Interviewer: The target is the Aste57867_9441 protein from Aphanomyces stellatus.

Target sequence: MSHEVGTFLWAAPEVLKGGKLTVAADIYSFGMLLSELDTHQVPFDGLLTDFGDVMVPMAIVMKVMQGTLRVMPSKECPPPIASLLEACTQFEPSKRPTAAQVLASLTQVAATWGGSE

Starting minibinder sequence: EDEDEDEDERFERRRGRRLRRFFVRELRAERDGTPDEVYEYEEEEEEVDEEVEEVAELLTAFLLVLRSDRMSPRERRRLVARIRRARARLRR

Predicted starting complex, target first:
């Protein structure tokens, strides 16, 4: 029915631990979508263990739950998007931006992208 | 028969749908202060959701093309102006 890589890779650490779906959890999942757009790959695609094997999804989930693994923007990621991605995917939910802050940030990024030439 | 290229198109469409869903949900929450509690209002709320959907579609389009130069500078300015107007209408 579902694929082997489910929606767990986009879920916030606190949701993976059984916490409730909150706005902060949605912000985290949005940050994971930004990572996908940046890299054109699913989160943590091709990540290897210390032994050179592709890390299985459950190991990735465990590390995310522990706060020892997070997505990183590519070097080609536009800096304002990289900053937003990093802010949205913070381990602590209270440190993530609000939806209003995300929306405002995106509007400003768009304004500088298309208007100042 | 190159399935890798079809896979890229599926990737973009799937991400576009997820982005749009996120923006619709968060724009409604920003306006109303409560997320996804109004799933049974199907009488005529389409008009109210039209403004939310417009902003969601425009922001999604922006993110999908952000790293690409497929859009001319004139088209970029037009998209930005549309985003700003749609946001202003929604926040009234």

Designer: All structures and binding outcomes here are computed predictions, with nothing measured experimentally.

Interviewer: What happens with valine in place of Arg15, in the binder's first helix?

Designer: Predicted binding is stronger, and this design becomes the current lead. Valine keeps arginine's contacts with the target's Glu36 and Leu37, and a compact nonpolar group may suit that leucine better than a long charged one. Elsewhere, binder Glu37 gains a salt bridge to target Lys20 while binder Arg67 loses one to target Asp38, so the cause may not be purely local.

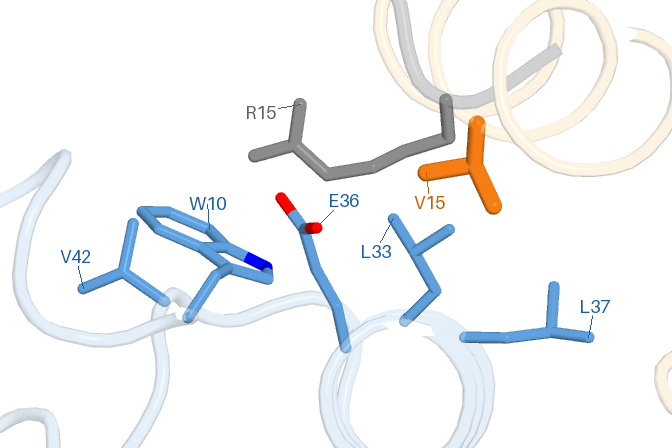
Valine (orange) in place of Arg15 (gray), with target residues in blue, including Glu36 and Leu37. Dashes in these pictures mark polar contacts in a single prediction; the text counts only contacts that most of the models share.

Interviewer: And aspartate in place of Glu26, along the same helix?

Designer: That is a poorer predicted binder, so the glutamate stays. It touches the target's Ala99 and lies near the target's Asp26, a like charge. Aspartate trades Ala99 for target Val23 and rests directly against that acid. The shorter side chain probably leaves the repulsion unrelieved.

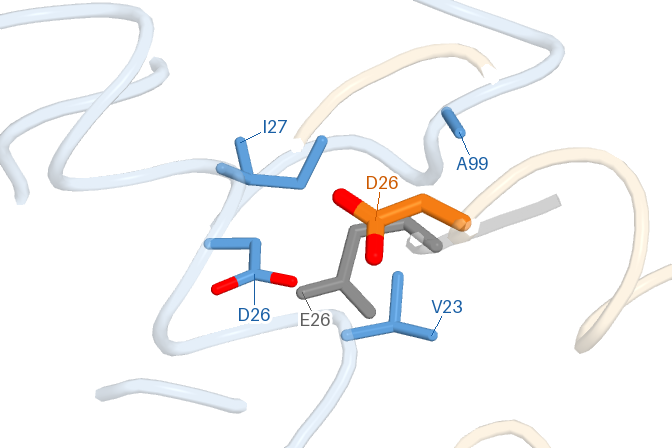
Aspartate in place of Glu26 near target Val23, Asp26 and Ala99, with the old binder laid onto the new pose.

Interviewer: What about leucine in place of Phe62, in the second helix?

Designer: Predicted binding is essentially unchanged, and the current lead stands. Phenylalanine lies against the target's Val109, Ala110 and Trp113. Leucine lets go of Val109 but keeps the others, which seems to be enough in this design.

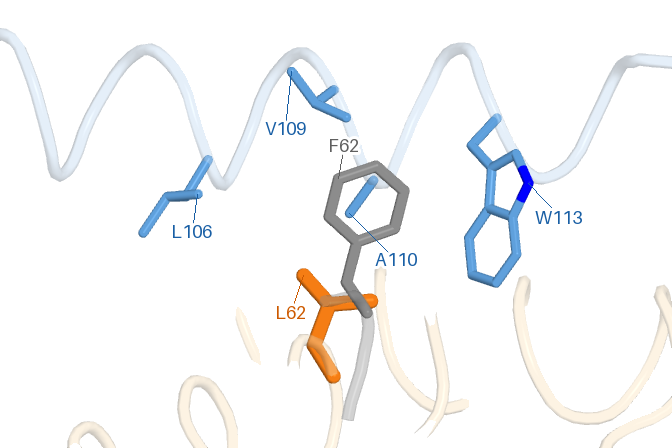
Leucine in place of Phe62, with target Val109, Ala110 and Trp113.

Interviewer: Back in the first helix, how does isoleucine in place of Phe22 fare?

Designer: It is expected to be a much weaker binder. The phenylalanine ring covers the target's Asp26, Ile27 and Phe30, whereas the isoleucine design cannot be placed reliably on the target. Isoleucine is also hydrophobic, so the ring's flat shape and reach probably matter.

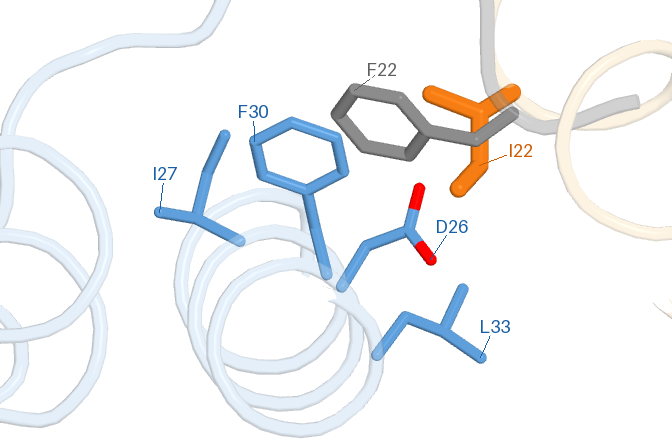
Isoleucine in place of Phe22, laid onto the earlier pose beside target Asp26, Ile27 and Phe30.

Interviewer: And arginine in place of Phe22?

Designer: This is predicted to destabilize the complex severely, again leaving no trustworthy arrangement. Arginine could in principle pair with the target's Asp26, but a flexible, charged chain is presumably a poor substitute for a ring beside Ile27 and Phe30. Phe22 stays.

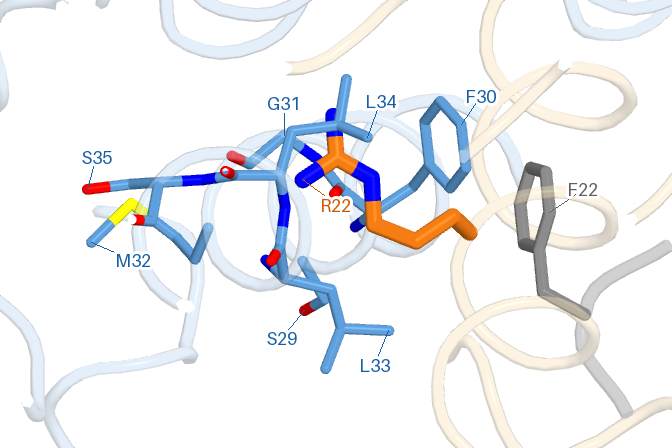
Arginine in place of Phe22, laid onto the earlier pose near target Phe30, Leu33 and Leu34.

Interviewer: What does lysine in place of Leu58 do in the second helix?

Designer: It makes a poorer predicted binder and is dropped. Neither residue has a lasting contact with the target, so direct contacts don't explain this. The binder's neighboring Leu59 does lose target Leu106, which might reflect a small disturbance of the helix.

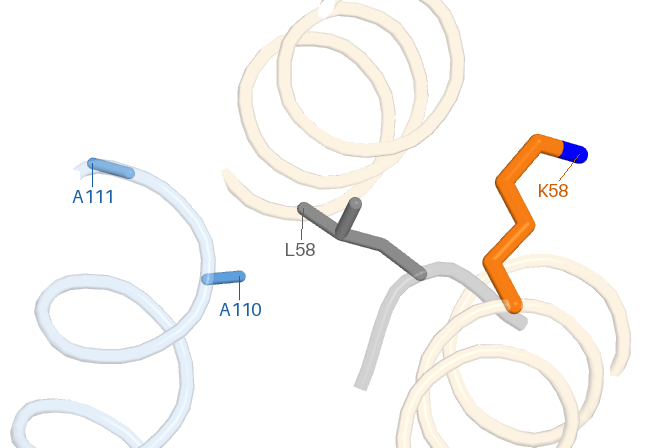
Lysine in place of Leu58, with target Ala110 and Ala111.

Interviewer: Further along that helix, what about glutamine in place of Leu64?

Designer: Predicted binding is far weaker, and the design is set aside. Leu64 only grazes the target's Leu37, yet with glutamine the complex can't be modelled with confidence. So light a contact hardly accounts for that. Perhaps the leucine helps hold the binder's own helices together, a job for which a polar amide is ill suited.

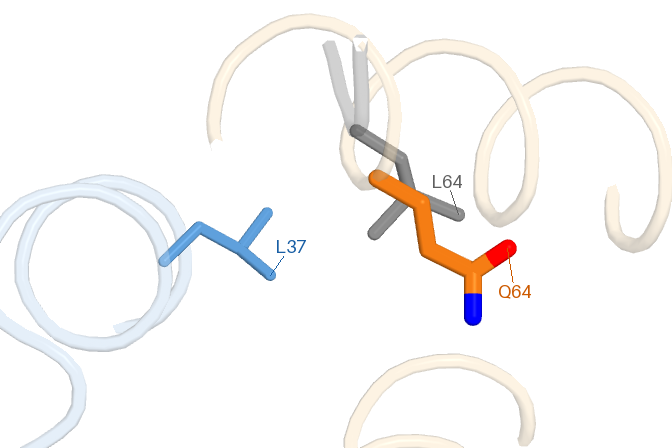
Glutamine in place of Leu64, with target Leu37.

Interviewer: How about leucine in place of Glu30, in the first helix?

Designer: This design is expected to be a stronger binder and takes over as the current lead. Glutamate only brushed the target's Ala100, while leucine settles against both Ala99 and Ala100. Alanine side chains offer a charge nothing to pair with, so a nonpolar partner likely suits them better. Binder Met71 and Leu79 also pick up contact with target Trp113.

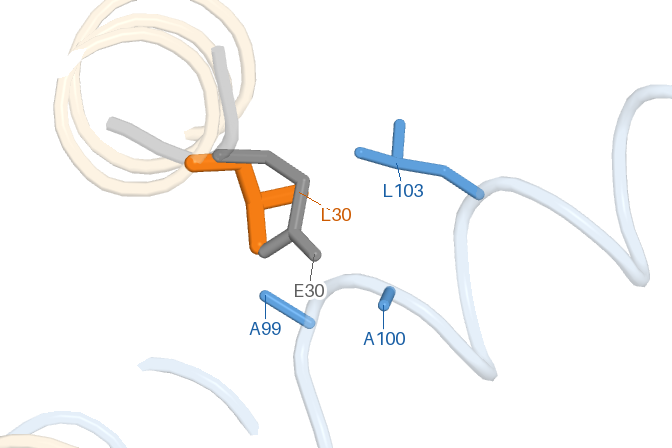
Leucine in place of Glu30, with target Ala99, Ala100 and Leu103.

Interviewer: Earlier in that helix, what comes of histidine in place of Phe11?

Designer: It is a far poorer predicted binder, so Phe11 remains. Phenylalanine rests against the target's Glu36, Leu37 and His40, but the histidine design finds no dependable position. A smaller, more polar ring may cover this surface less well.

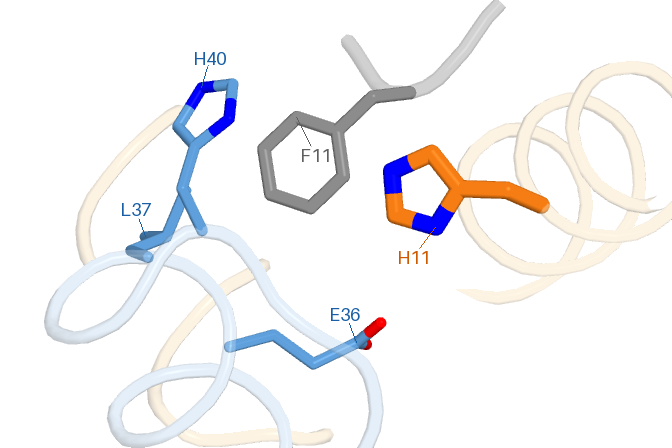
Histidine in place of Phe11, laid onto the earlier pose beside target Glu36, Leu37 and His40.

Interviewer: And histidine in place of Glu26?

Designer: Predicted binding stays about level, so the replacement isn't kept. Histidine removes the like-charge pairing, hydrogen-bonds to the target's Asp26, retains Ala99 and adds Val23. However, binder Arg14 loses its salt bridge to target Glu36, and binder Phe11 slips off target Leu37. The gains and losses may cancel.

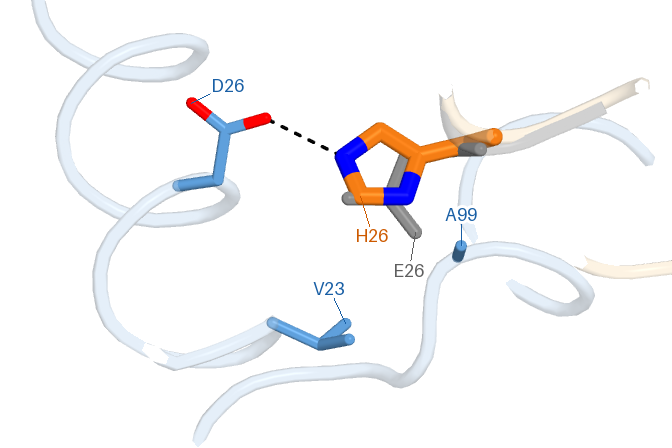
Histidine in place of Glu26, with target Val23, Asp26 and Ala99.

Interviewer: With Leu30 now in the binder, what does leucine in place of Phe62 do?

Designer: Here it is predicted to destabilize the complex greatly, and the current lead holds. Where phenylalanine lay against the target's Val109, Ala110 and Trp113, leucine only skims Leu106, Ala110 and Trp113. Binder Met71 loses Trp113 too. The earlier tolerance apparently depends on the rest of the design.

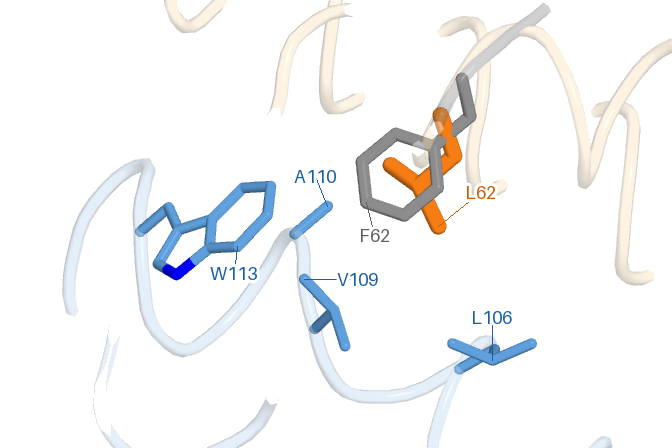
Leucine in place of Phe62, with target Leu106, Val109, Ala110 and Trp113.

Interviewer: What about glycine in place of Phe62?

Designer: Predicted binding is weaker, so phenylalanine stays. With no side chain, only a faint touch on the target's Trp113 survives, and binder Met71 and Leu79 both lose that tryptophan. The ring may help organize this cluster. Still, glycine costs less than leucine just did, which the contacts don't explain.

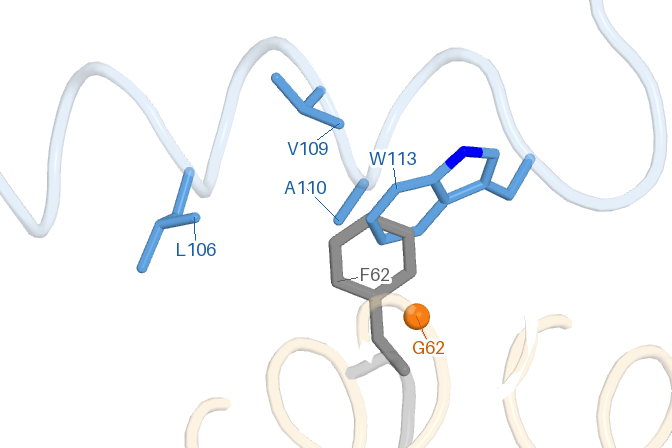
Glycine in place of Phe62, with target Val109, Ala110 and Trp113.

Interviewer: How does leucine in place of Phe23 fare, in the first helix?

Designer: That design is expected to be a weaker binder and isn't carried forward. Phenylalanine reaches the target's Phe30, Leu103 and Leu106. Leucine loses Phe30 and only just meets the two leucines. Although binder Leu30 gains Leu103, the smaller residue probably leaves this hydrophobic site underfilled.

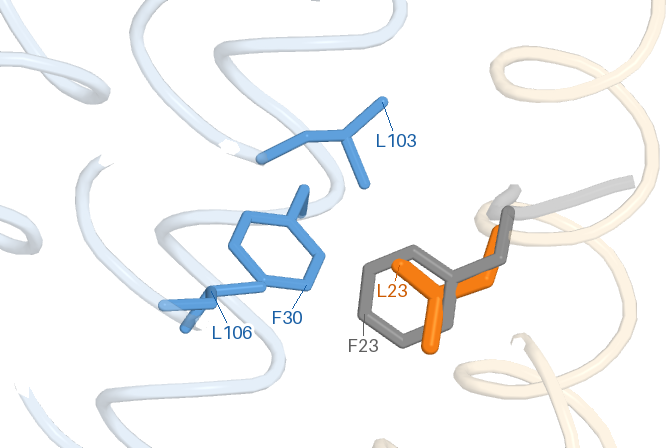
Leucine in place of Phe23, with target Phe30, Leu103 and Leu106.

Interviewer: And leucine in place of Met71, in the loop after the second helix?

Designer: It is predicted to stabilize the complex, making this design the current lead. Both residues lie against the target's Trp113, and nothing changes elsewhere, so the contacts alone give no reason. Leucine is less flexible than methionine and may give up less freedom on settling against the ring.

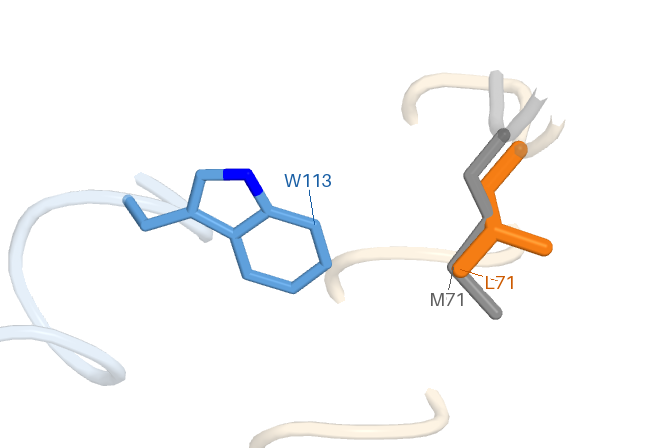
Leucine in place of Met71, with target Trp113.

Interviewer: On this current lead, what happens with histidine in place of Phe11?

Designer: Predicted binding is again much weaker, and the replacement is dropped. This time the contacts can be read: histidine stays against the target's Glu36 and His40 and hydrogen-bonds to Glu36, but loses Leu37. The new bond seemingly cannot make up for the lost hydrophobic cover.

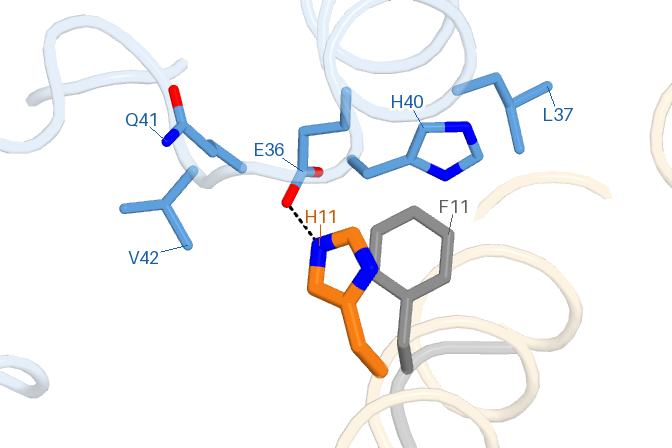
Histidine in place of Phe11, with target Glu36, Leu37 and His40.

Interviewer: And leucine in place of Phe62, now that the binder has Leu71?

Designer: It is a much poorer predicted binder, so Phe62 is retained. Leucine keeps the target's Ala110 and Trp113 but misses Val109, just as when it was tolerated. Now, though, binder Leu66 also loses a backbone hydrogen bond to Trp113, and binder Val38 leaves target Leu21. Those wider changes may contribute.

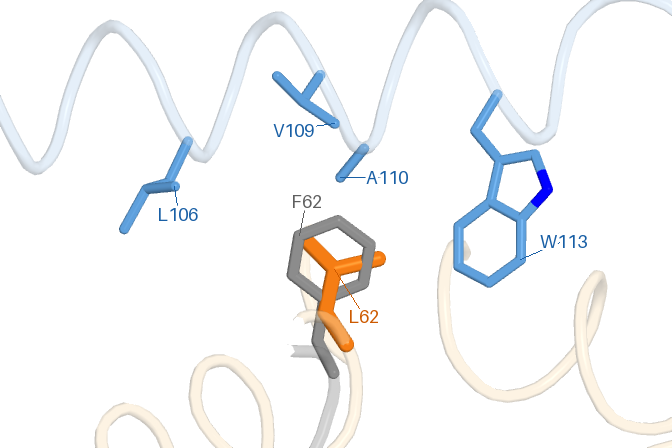
Leucine in place of Phe62, with target Val109, Ala110 and Trp113.

Interviewer: What does histidine in place of Glu26 do in this setting?

Designer: Predicted binding is weaker, and glutamate stays. Histidine again hydrogen-bonds to the target's Asp26 and touches Val23 and Ala99. Contacts elsewhere shift both ways, with binder Leu30 losing Ala99 and binder Leu66 losing its backbone bond to target Trp113. Relieving the like charge seems not to be enough.

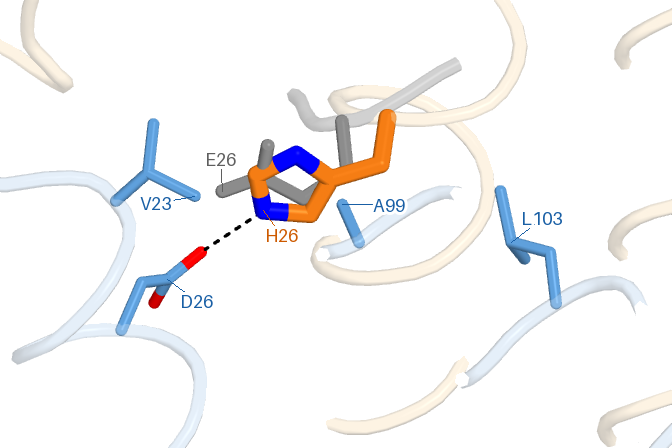
Histidine in place of Glu26, with target Val23, Asp26 and Ala99.

Interviewer: How about alanine in place of Leu63, in the second helix?

Designer: That is predicted to destabilize the complex substantially and is discarded. Leucine fits against the target's Phe30 and Leu34, while alanine reaches neither and only brushes Leu37. A lone methyl group probably leaves a gap in the hydrophobic center, for which new contacts at the edges don't compensate.

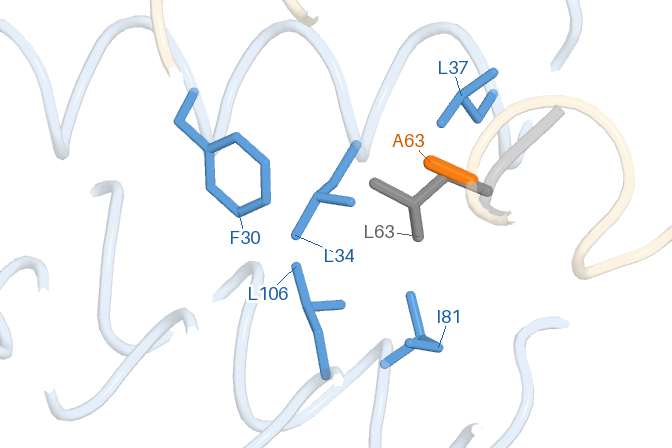
Alanine in place of Leu63, with target Phe30, Leu34 and Leu37.

Interviewer: And histidine in place of Arg18, in the first helix?

Designer: It is expected to be a far weaker binder, so the current lead stands. Arginine stretches across the target's Leu33 and Trp10, but histidine keeps only Leu33. Arginine's length and positive charge can suit a tryptophan ring, and histidine is probably too short to reach it.

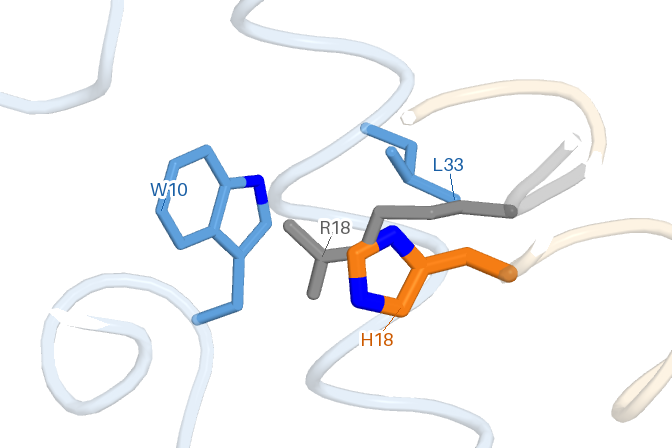
Histidine in place of Arg18, with target Trp10 and Leu33.

Interviewer: Which design comes out best overall?

Designer: The one with valine in place of Arg15, leucine in place of Glu30 and leucine in place of Met71. It is a far better predicted binder than the starting design, with a confidently modelled interface.

Final sequence: EDEDEDEDERFERRVGRRLRRFFVRELRALRDGTPDEVYEYEEEEEEVDEEVEEVAELLTAFLLVLRSDRLSPRERRRLVARIRRARARLRR

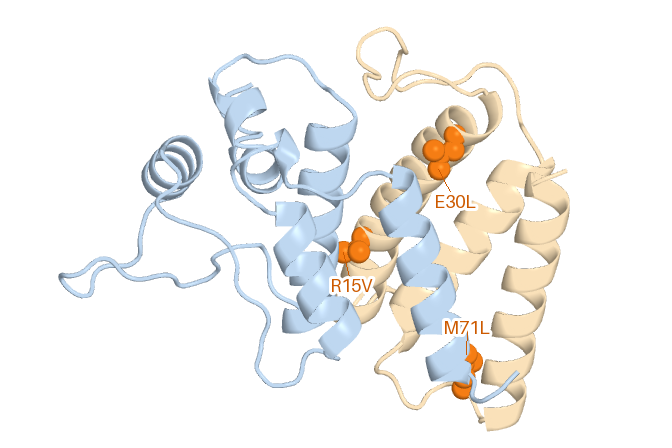
The whole final complex, with the target pale blue, the binder pale orange and the side chains that differ from the start as orange spheres.

Interviewer: So what does this target want from a binder?

Designer: The predictions favor well-filled hydrophobic contacts. Binder Phe22, Phe23 and Leu63 gather around the target's Phe30, and binder Phe62 and Leu71 meet the target's Trp113. Toward the edges, they favor binder Phe11 and Val15 beside target Leu37, the long Arg18 against target Trp10, and binder Leu30 over target Ala99 and Ala100. Binder Arg14, Arg25 and Arg67 form modelled salt bridges with target Glu36, Asp26 and Asp38, respectively, though no replacement tests them.

The predictions argue against swapping the interface phenylalanines for smaller or polar residues, shortening binder Leu63 or Arg18, or making binder Leu58 or Leu64 polar, despite how little those two touch the target. At binder position 26, neither aspartate nor histidine improves on glutamate. They also caution against trusting a new hydrogen bond on its own, or assuming that a replacement tolerated in one design will be tolerated in another.